Target: MarR, a regulatory protein from Mycolicibacterium brisbanense; the stretch used here may be one domain of it: MGASVEVVGPLLDYLARRLRAELEAELMPLGLKARHMIALTVLREFGERGQSDLGHALGVDATTTVALLNDLESLRLVERRHSPQDRRRHTVVITAAERRLQDCEAIVASLECRMFDIDTGQRSQLRALSVQCAAGAADGPQAPMVTPLAGTPN
Starting binder, a 92-residue miniprotein and the first working design: SKEEALQEYIDAAAAKFGEIVEENPEAGIRYFLSKVEELPDKEEKKKMVRKVSKRMNRLFGLLAANSSSEKDKKIAAFVLENFEQIGKYYLN

Modelled complex:
């Protein structure tokens, strides 16, 4: 049965590792690692976050989280503050990072175009299949809410 | 200007979506769709969907790929799938 199925796992692994390596190389002149970029993106979109929650979002342990935050503080892109409810806990706030994030986003866009030299329709298909596979791995989420009308309860 | 007002509307809706979606993903999607539908012009609806979808695809794609939190990954999968369908509905 496996022999009749086109195996894509090794190709996806190769592409993912290649993408990460190219991203790290292009972020280096900015003084950033990929996980710095991810941390800044999370903080921009979700706002102030607990240090532990940020570490989970980055997929790294507490020691690595501290090291990444030390880097970002030294670059003056984030600040650590004591939680108002628990001064033993820290929250992380993004500061003057707009230009750095714009540069990161431009790098990602350029890299995507070069690495995935496929047309818009093929890119759309690749994305749809990737989302479908990711959704299946998450125990089949509820049916999408494509056009709920106003006033419809959940 | 009209463009500035629309951009402020879009930014406010995206921020509020982010607040809701973490606690209740379905409510977040309902909220976003209601804000899209409040826009009277079809091109404004498309612009909002296009802009917010780009932001959310970036954020939730990164969370799906990197987070060690099962909650984050479940929310990300749900949001990514819904924005795929929202795009199909509004942008084609």
């Amino acid at each position: 049965m496996g022999a009749s199925v086109e195996v894509v796992g090794p190709l996806l692994d190769y592409l993912a590792r290649r993408l990460r390596a190219e991203l790290e190389a292009e972020l280096m002149p900015l003084g950033l690692k990929a996980r710095h970029m991810i941390a800044l993106t999370v903080l921009r979109e979700f706002g102030e976050r607990g240090q532990s929650d940020l570490g989970h979002a980055l997929g790294v342990d507490a020691t690595t989280t501290v090291a990444l935050l030390n880097d970002l503080e030294s670059l003056r892109l984030v600040e650590r503050r004591h939680s108002p409810q628990d001064r033993r806990r820290h929250t992380v706030v993004i500061t003057a990072a707009e230009r750095r994030l714009q540069d990161c986003e431009a790098i990602v866009a350029s890299l995507e175009c070069r690495m995935f030299d496929i047309d818009t329709g093929q890119r759309s298909q690749l994305r749809a299949l990737s989302v479908q596979c990711a959704a299946g791995a998450a125990d089949g989420p509820q049916a999408p809410m494509v056009t709920p009308l106003a006033g419809t309860p959940n | 200007s009209k463009e500035e007002a629309l951009q402020e509307y879009i930014d406010a809706a995206a921020a509020k979506f982010g607040e809701i979606v973490e606690e209740n993903p379905e409510a977040g999607i309902r909220y976003f769709l209601s804000k899209v539908e409040e826009l009277p012009d079809k091109e404004e609806k498309k612009k909002m969907v296009r802009k917010v979808s780009k932001r959310m695809n970036r954020l939730f794609g990164l969370l799906a790929a990197n987070s060690s939190s099962e909650k984050d990954k479940k929310i990300a999968a749900f949001v990514l799938e819904n924005f795929e369908q929202i795009g199909k509905y509004y942008l084609n």

Every structure and every verdict on binding below is computed by structure prediction; none has been measured.

### Round 1: L63A

L63 sits on the binder's helix 3, where its side chain rests against F46 and A57 of the target. The swap L63A trims that side chain to a single methyl group. How does the trimmed version compare with the working design?

Prediction: L63A scores far below the working design, which stays as it is. The model no longer settles on a reliable placement for the binder, so there are no new contacts to read. A likely reason is lost greasy surface: alanine is too small to cover what leucine covered.

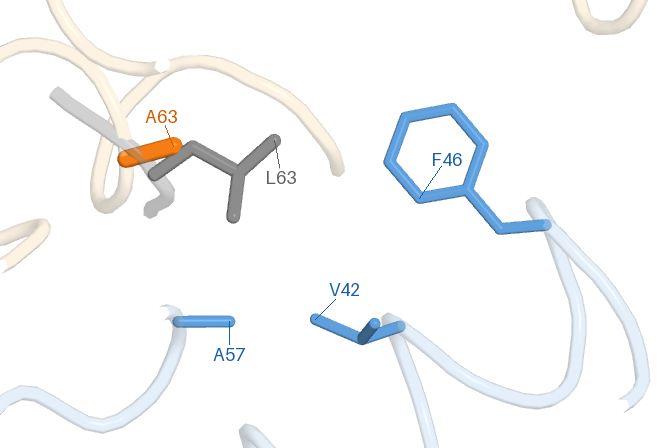
Close-up of L63A laid onto the earlier design's pose, with the old side chain in gray, the new one in orange and target residues V42, F46 and A57 in blue. Here and below, any dashes link polar atoms that lie close in one sampled model; only those that persist from model to model count as bonds in the text.

### Round 2: N66Q

N66, near the end of the binder's helix 3, lies against the target's I38, and its backbone shares a hydrogen bond with the backbone of G59. N66Q keeps the amide group but makes the side chain one carbon longer. Does the extra length matter?

Prediction: the swap is expected to hurt badly, and the working design is kept. Q66 makes only glancing contact with the target's I38, L58 and G59, and the backbone hydrogen bond is gone. Nearby, the binder's L62 loses its contact with T41, while N82 gains one with M145. Since the chemistry of the side chain is unchanged, its added length is the likelier problem.

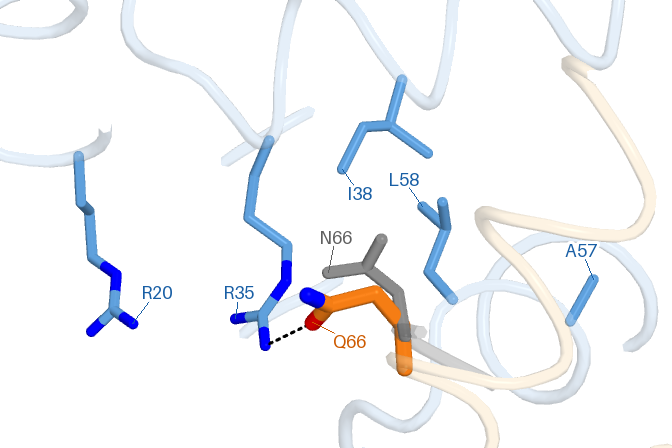
Close-up of N66Q with target residues R20, R35, I38, A57 and L58.

### Round 3: E84K

On the binder's helix 4, E84 forms a salt bridge with the target's R127 and also lies against A128. E84K replaces its negative charge with a positive one. What follows?

Prediction: E84K is predicted to be severely damaging, so the working design does not change. K84 keeps no lasting contact with the target, and the binder's N57 loses its own hydrogen bond to R127. Charge probably explains much of this, because lysine and arginine repel each other.

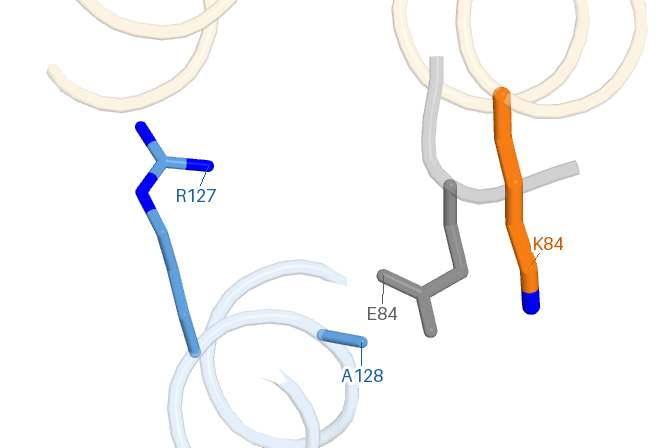
Close-up of E84K with target residues R127 and A128.

### Round 4: L63I

Back at L63, which touches the target's F46 and A57, the swap is now L63I. Isoleucine has as many carbons as leucine and is just as greasy, but it branches closer to the backbone. Is it an equal substitute?

Prediction: L63I is predicted to diminish binding, though less drastically than L63A, and the working design stands. The binder shifts its position on the target. I63 only grazes I38 and A57 and no longer reaches F46, while the binder's E81 picks up a contact with A135. With size and greasiness matched, the shape of the side chain seems to matter here.

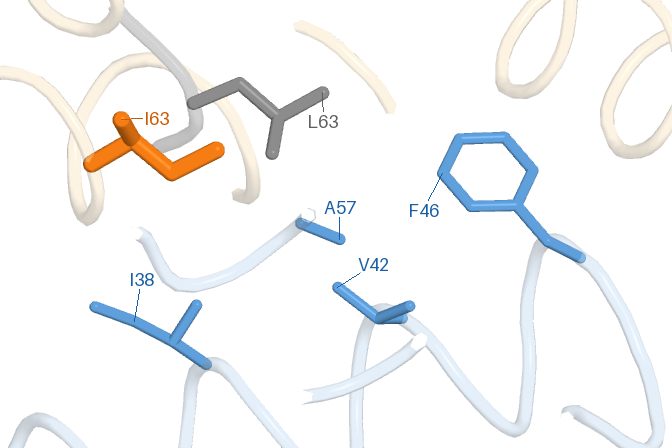
Close-up of L63I with target residues I38, V42, F46 and A57.

### Round 5: K74A

K74, on the binder's helix 4, has only a light touch on the target's A138. K74A removes the long, charged side chain. How much does the interface notice?

Prediction: the swap is predicted to be tolerated, scoring about level with the working design, which is retained. A74 has no lasting contact with the target, while the binder's L33 gains one with L149. The simplest inference is that K74 had little contact to lose.

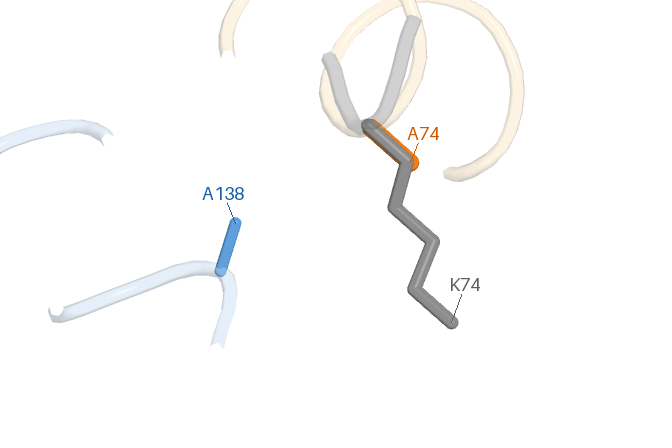
Close-up of K74A with target residue A138.

### Round 6: N66I

N66 returns, with its contact to the target's I38 and its backbone hydrogen bond to G59. This time N66I exchanges the polar amide for a branched, greasy side chain. Could a greasier residue do better beside I38?

Prediction: N66I falls far below the working design, which is kept. The model finds no dependable placement for the binder, so no replacement contacts can be described. Together with N66Q, this suggests that the position is particular about asparagine, since neither a longer amide nor a greasy side chain stands in for it.

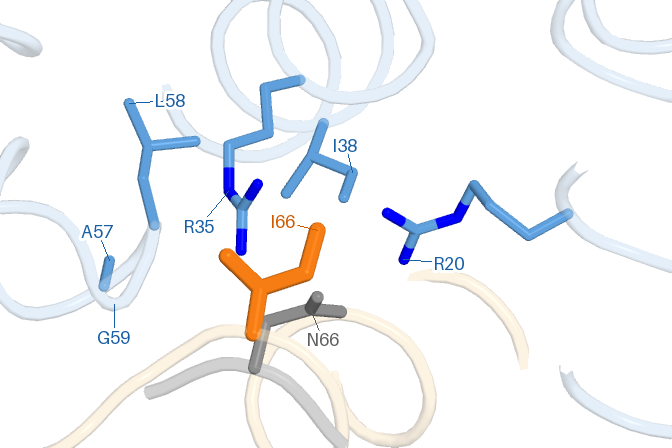
Close-up of N66I laid onto the earlier design's pose, with target residues R20, R35, I38, A57, L58 and G59.

### Round 7: R58E

R58, on the binder's helix 3, lies against the target's T41 and E105 and forms a salt bridge with E105. It also sits near R44, a positive charge like its own. R58E reverses the charge. Which neighbor weighs more?

Prediction: R58E is expected to hurt, and the working design carries on unchanged. E58 now sits close to the target's E105 with the same negative charge, and the contact with T41 is gone. Trading an attraction for a repulsion at E105 is the probable cause, and removing the like charge near R44 does not make up for it.

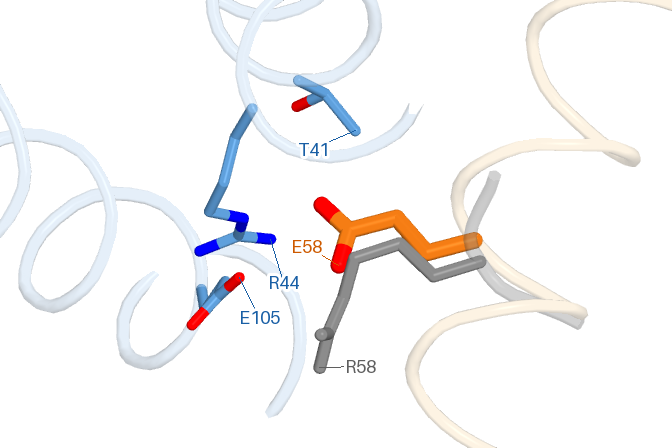
Close-up of R58E with target residues T41, R44 and E105.

### Round 8: S67D/L80Y

Two swaps arrive together. S67, in the loop after the binder's helix 3, touches the target's A57, and its side chain hydrogen-bonds to the backbone of H56. L80, on helix 4, rests against V131. S67D adds a negative charge, and L80Y adds a larger aromatic ring. How does the pair fare?

Prediction: the pair is predicted to be highly damaging, and the working design remains. The model gives no trustworthy placement for the binder, so neither new residue has contacts to report. Nothing here separates the two swaps, and the fault could lie with either or both.

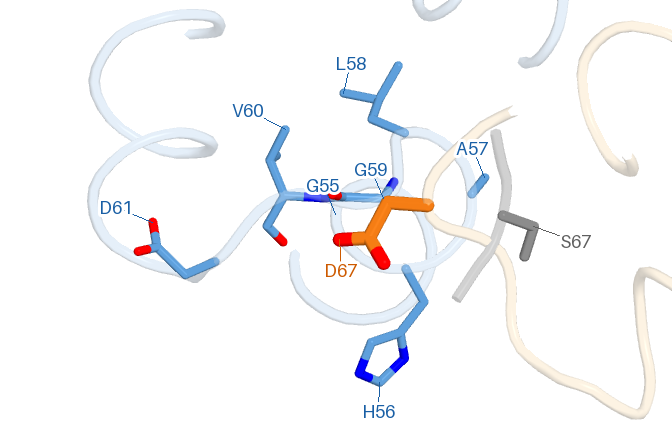
Close-up of S67D laid onto the earlier design's pose, with target residues G55, H56, A57, L58, G59, V60 and D61.

### Round 9: L63M

L63 is still in contact with the target's F46 and A57. L63M offers a greasy side chain that is long, flexible and unbranched. Can it cover the same ground?

Prediction: L63M scores below the working design, which holds its place. M63 keeps the contact with F46 but loses A57. The binder's L62 also loses T41, although L33 gains L149. Greasiness alone seems not to be enough at this position; leucine's particular shape appears to suit it better.

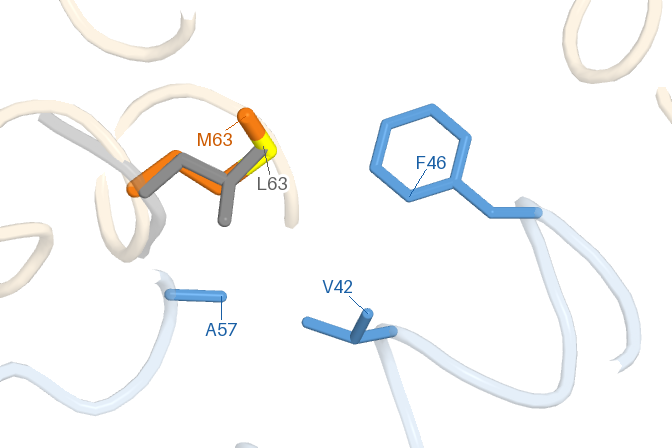
Close-up of L63M with target residues V42, F46 and A57.

### Round 10: N57D/E81V

Another pair: N57, on the binder's helix 3, hydrogen-bonds to the target's R127, while E81, on helix 4, lies against V131 and P144. N57D introduces a negative charge, and E81V replaces a charged side chain with a small greasy one. Where does this leave the design?

Prediction: the pair is predicted to boost binding, so N57D/E81V becomes the new working design. D57 now forms a salt bridge with R127. V81 keeps V131 but gives up P144. Pairing opposite charges at R127 is a plausible benefit, but the swaps were never tried apart, so the credit cannot be divided.

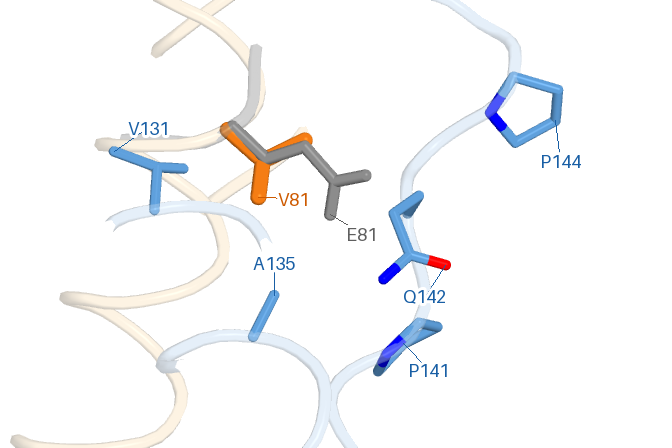
Close-up of E81V with target residues V131, A135, P141, Q142 and P144.

### Round 11: L63V/S67D

This pair revisits two positions. L63 covers the target's F46 and A57; S67 touches A57 and hydrogen-bonds through its side chain to the backbone of H56. L63V shortens the greasy side chain, and S67D brings in a negative charge. Does the updated design absorb them?

Prediction: L63V/S67D is expected to hurt greatly, and the working design is left alone. Once more the model offers no reliable placement, and so no new contacts. Valine's smaller size may contribute, but a paired test cannot say how much of the loss belongs to each swap.

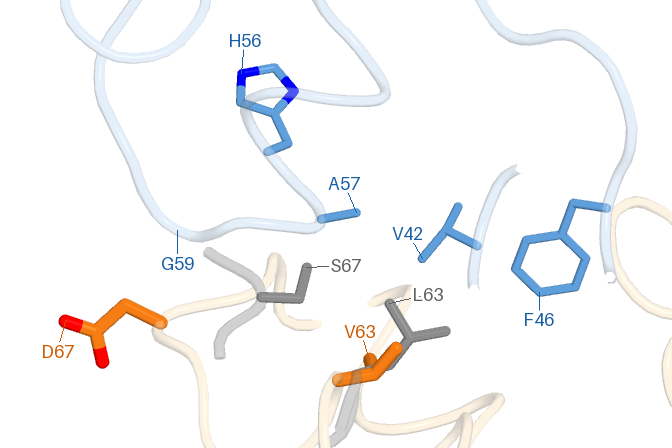
Close-up of L63V and S67D laid onto the earlier design's pose, with target residues V42, F46, H56, A57 and G59.

### Round 12: N82E

In the working design, N82 on the binder's helix 4 makes only slight contact with the target's A143 and V146. N82E supplies a longer, negatively charged side chain. Does the added reach pay off?

Prediction: N82E makes no real difference, and the working design is kept. E82 does gain contacts: it lies against M145, and its side chain hydrogen-bonds to that residue's backbone. The binder's R58 also touches T41. These gains do not explain the flat result; more contacts need not mean a better prediction.

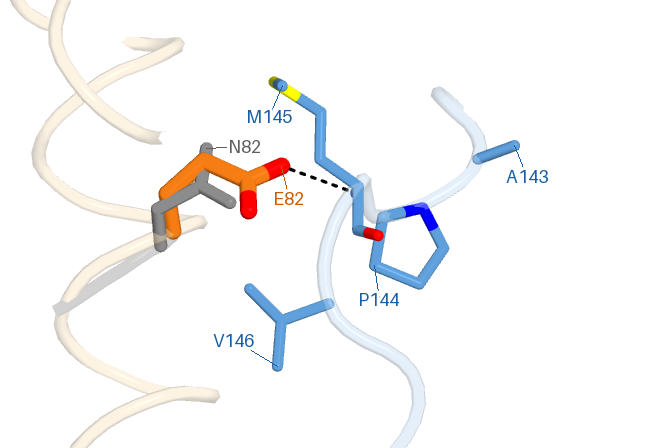
Close-up of N82E with target residues A143, P144, M145 and V146.

### Round 13: L62Y

L62, on the binder's helix 3, nestles against the target's M37, I38 and T41. L62Y puts a broad aromatic ring with a hydroxyl group in its place. Is there an advantage in the larger side chain?

Prediction: L62Y is predicted to be advantageous and joins the working design. Y62 keeps all three contacts. Elsewhere on the binder, I29 gains M145, N66 gains L58, and the backbone of S67 forms a hydrogen bond with the backbone of A57. The larger ring probably offers more surface to the same neighbors.

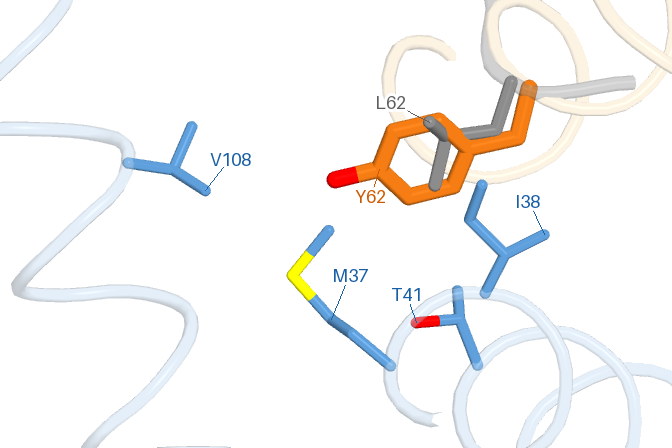
Close-up of L62Y with target residues M37, I38, T41 and V108.

### Round 14: E22K/L33G

E22, on the binder's helix 1, lies against the target's F46 and forms a salt bridge with R49. L33, on helix 2, lightly touches V146. E22K reverses a charge, and L33G removes a side chain entirely. What is the combined effect?

Prediction: the pair is predicted to be tolerated, ending about even with the working design, which stays. K22 sits near R49 with a matching positive charge, yet it still covers F46 and its side chain hydrogen-bonds to that residue's backbone. G33 just brushes L149. The binder's A77 and I86 lose A135 and V146. K22's contacts with F46 may offset the lost salt bridge, though the pairing leaves this uncertain.

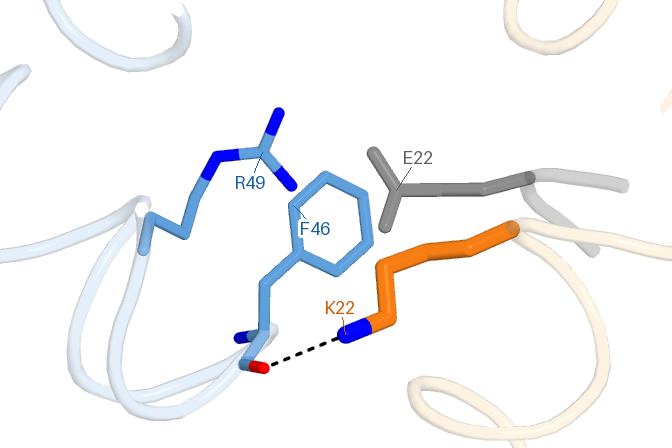
Close-up of E22K with target residues F46 and R49.

### Round 15: E37I

E37, on the binder's helix 2, rests against the target's L149. E37I swaps a charged side chain for a greasy one beside a greasy neighbor. Does the better match in character show?

Prediction: E37I scores neither clearly above nor clearly below the working design, which is retained. I37 only skims L149, and the binder's R55 and A77 lose their contacts with E45 and A135. Greasy character does not guarantee a closer fit, and the contacts alone do not show why these losses cost nothing.

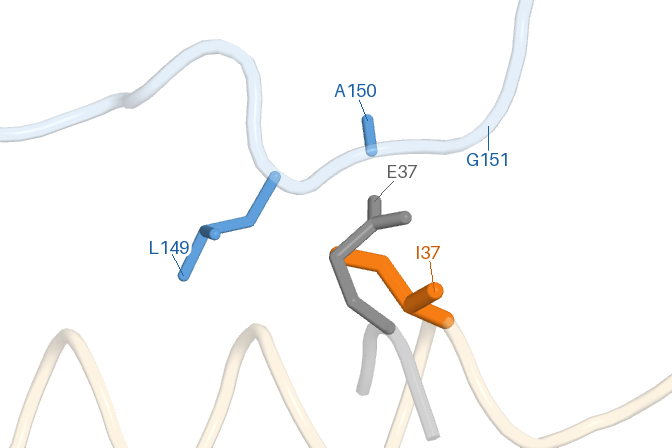
Close-up of E37I with target residues L149, A150 and G151.

### Round 16: G18L

G18, on the binder's helix 1, has no side chain and only skirts the target's E45 and F46. G18L adds a sizable greasy group there. Is there room for it, and is it useful?

Prediction: G18L is predicted to boost binding, and it is carried forward. L18 now lies firmly against E45 and F46, and the binder's R58 gains T41. There are losses too: F60 and L63 let go of F46, and F78 lets go of M145. New greasy contact with F46 is the likely benefit, and it appears to outweigh them.

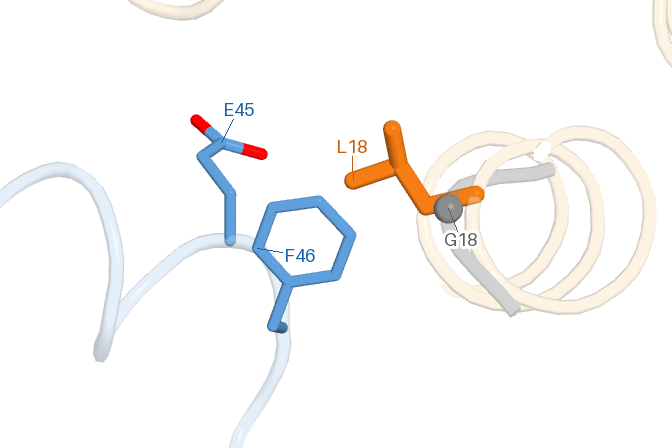
Close-up of G18L with target residues E45 and F46.

### Round 17: A77I

A77, on the binder's helix 4, touches the target's A135. A77I enlarges this small side chain. Does it strengthen the helix's hold?

Prediction: A77I is expected neither to help nor to hurt, and the working design is unchanged. I77 reaches A134 as well as A135, but the binder's L80 loses V131. One greasy contact seems to have been traded for another.

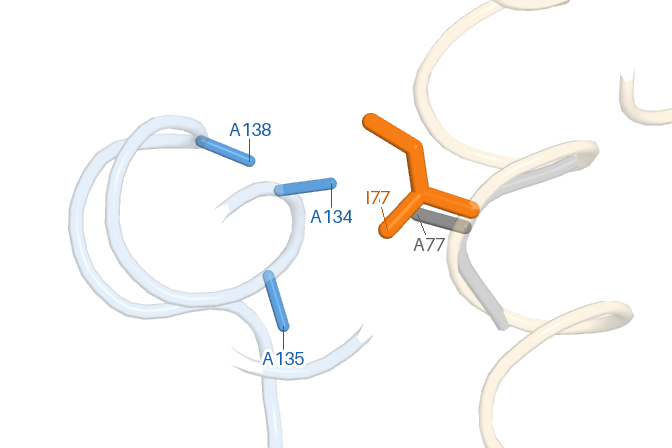
Close-up of A77I with target residues A134, A135 and A138.

### Round 18: E22D/L33T

E22 again covers the target's F46 and pairs with R49, while L33 now rests against T147 and L149. E22D keeps the negative charge on a shorter side chain, and L33T makes the other residue smaller and more polar. What does the pair do?

Prediction: E22D/L33T is predicted to be tolerated, level with the working design, which stands. D22 makes no lasting contact with the target, and T33 only grazes V146, though the binder's I86 gains that same residue. Aspartate's shorter reach could explain the lost salt bridge, but the contacts do not explain why the result holds steady.

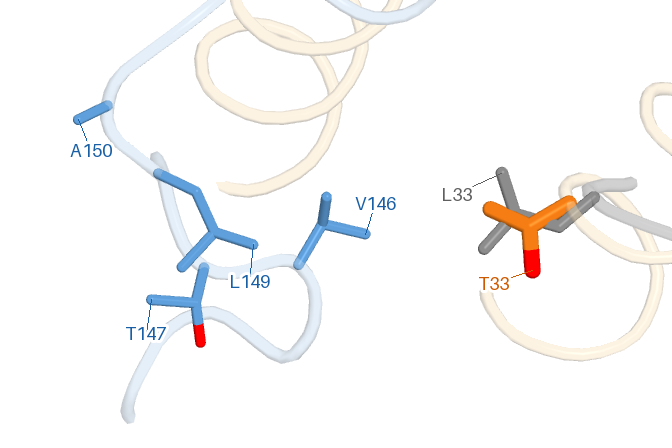
Close-up of L33T with target residues V146, T147, L149 and A150.

### The final design

The best design carries G18L, N57D, L62Y and E81V, and it is predicted to bind far better than the starting binder: SKEEALQEYIDAAAAKFLEIVEENPEAGIRYFLSKVEELPDKEEKKKMVRKVSKRMDRLFGYLAANSSSEKDKKIAAFVLVNFEQIGKYYLN

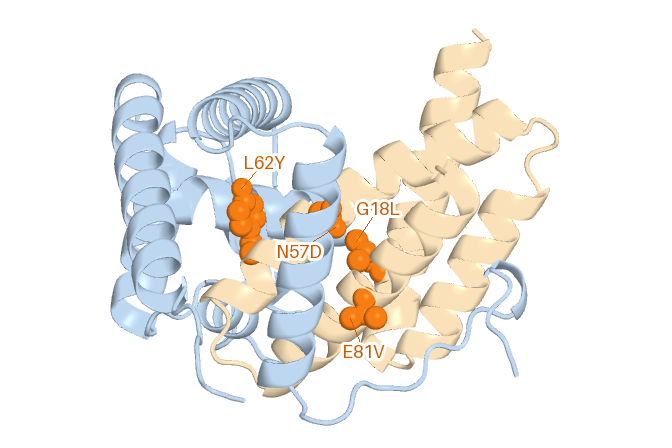
The whole final complex, with the target in pale blue, the binder in pale orange and the side chains that differ from the start as orange spheres.

### What this target wants from a binder

The predictions favor a helix 3 that carries most of the interface. Position 63 wants leucine: alanine, isoleucine and methionine all did worse there alone, and valine failed in a pair. Position 62 favors a broad aromatic side chain against M37, I38 and T41 of the target. Position 66 favors asparagine over either a longer amide or a greasy residue.

Charges should answer the target's own. Near R127, a negative residue at 84 is favored and a positive one is best avoided. A negative residue at 57 looks promising too, though it was tested only alongside E81V. Position 58 favors arginine facing E105, not glutamate.

On helix 1, a greasy side chain at 18 is favored for covering F46. In the loop, serine at 67 is the safer choice, since aspartate appeared only in failing pairs, never alone.

Other positions look more forgiving. Single swaps at 37, 74, 77 and 82 changed little, as did paired swaps at 22 and 33. There, new contacts are a weak guide on their own: several appeared without any predicted gain.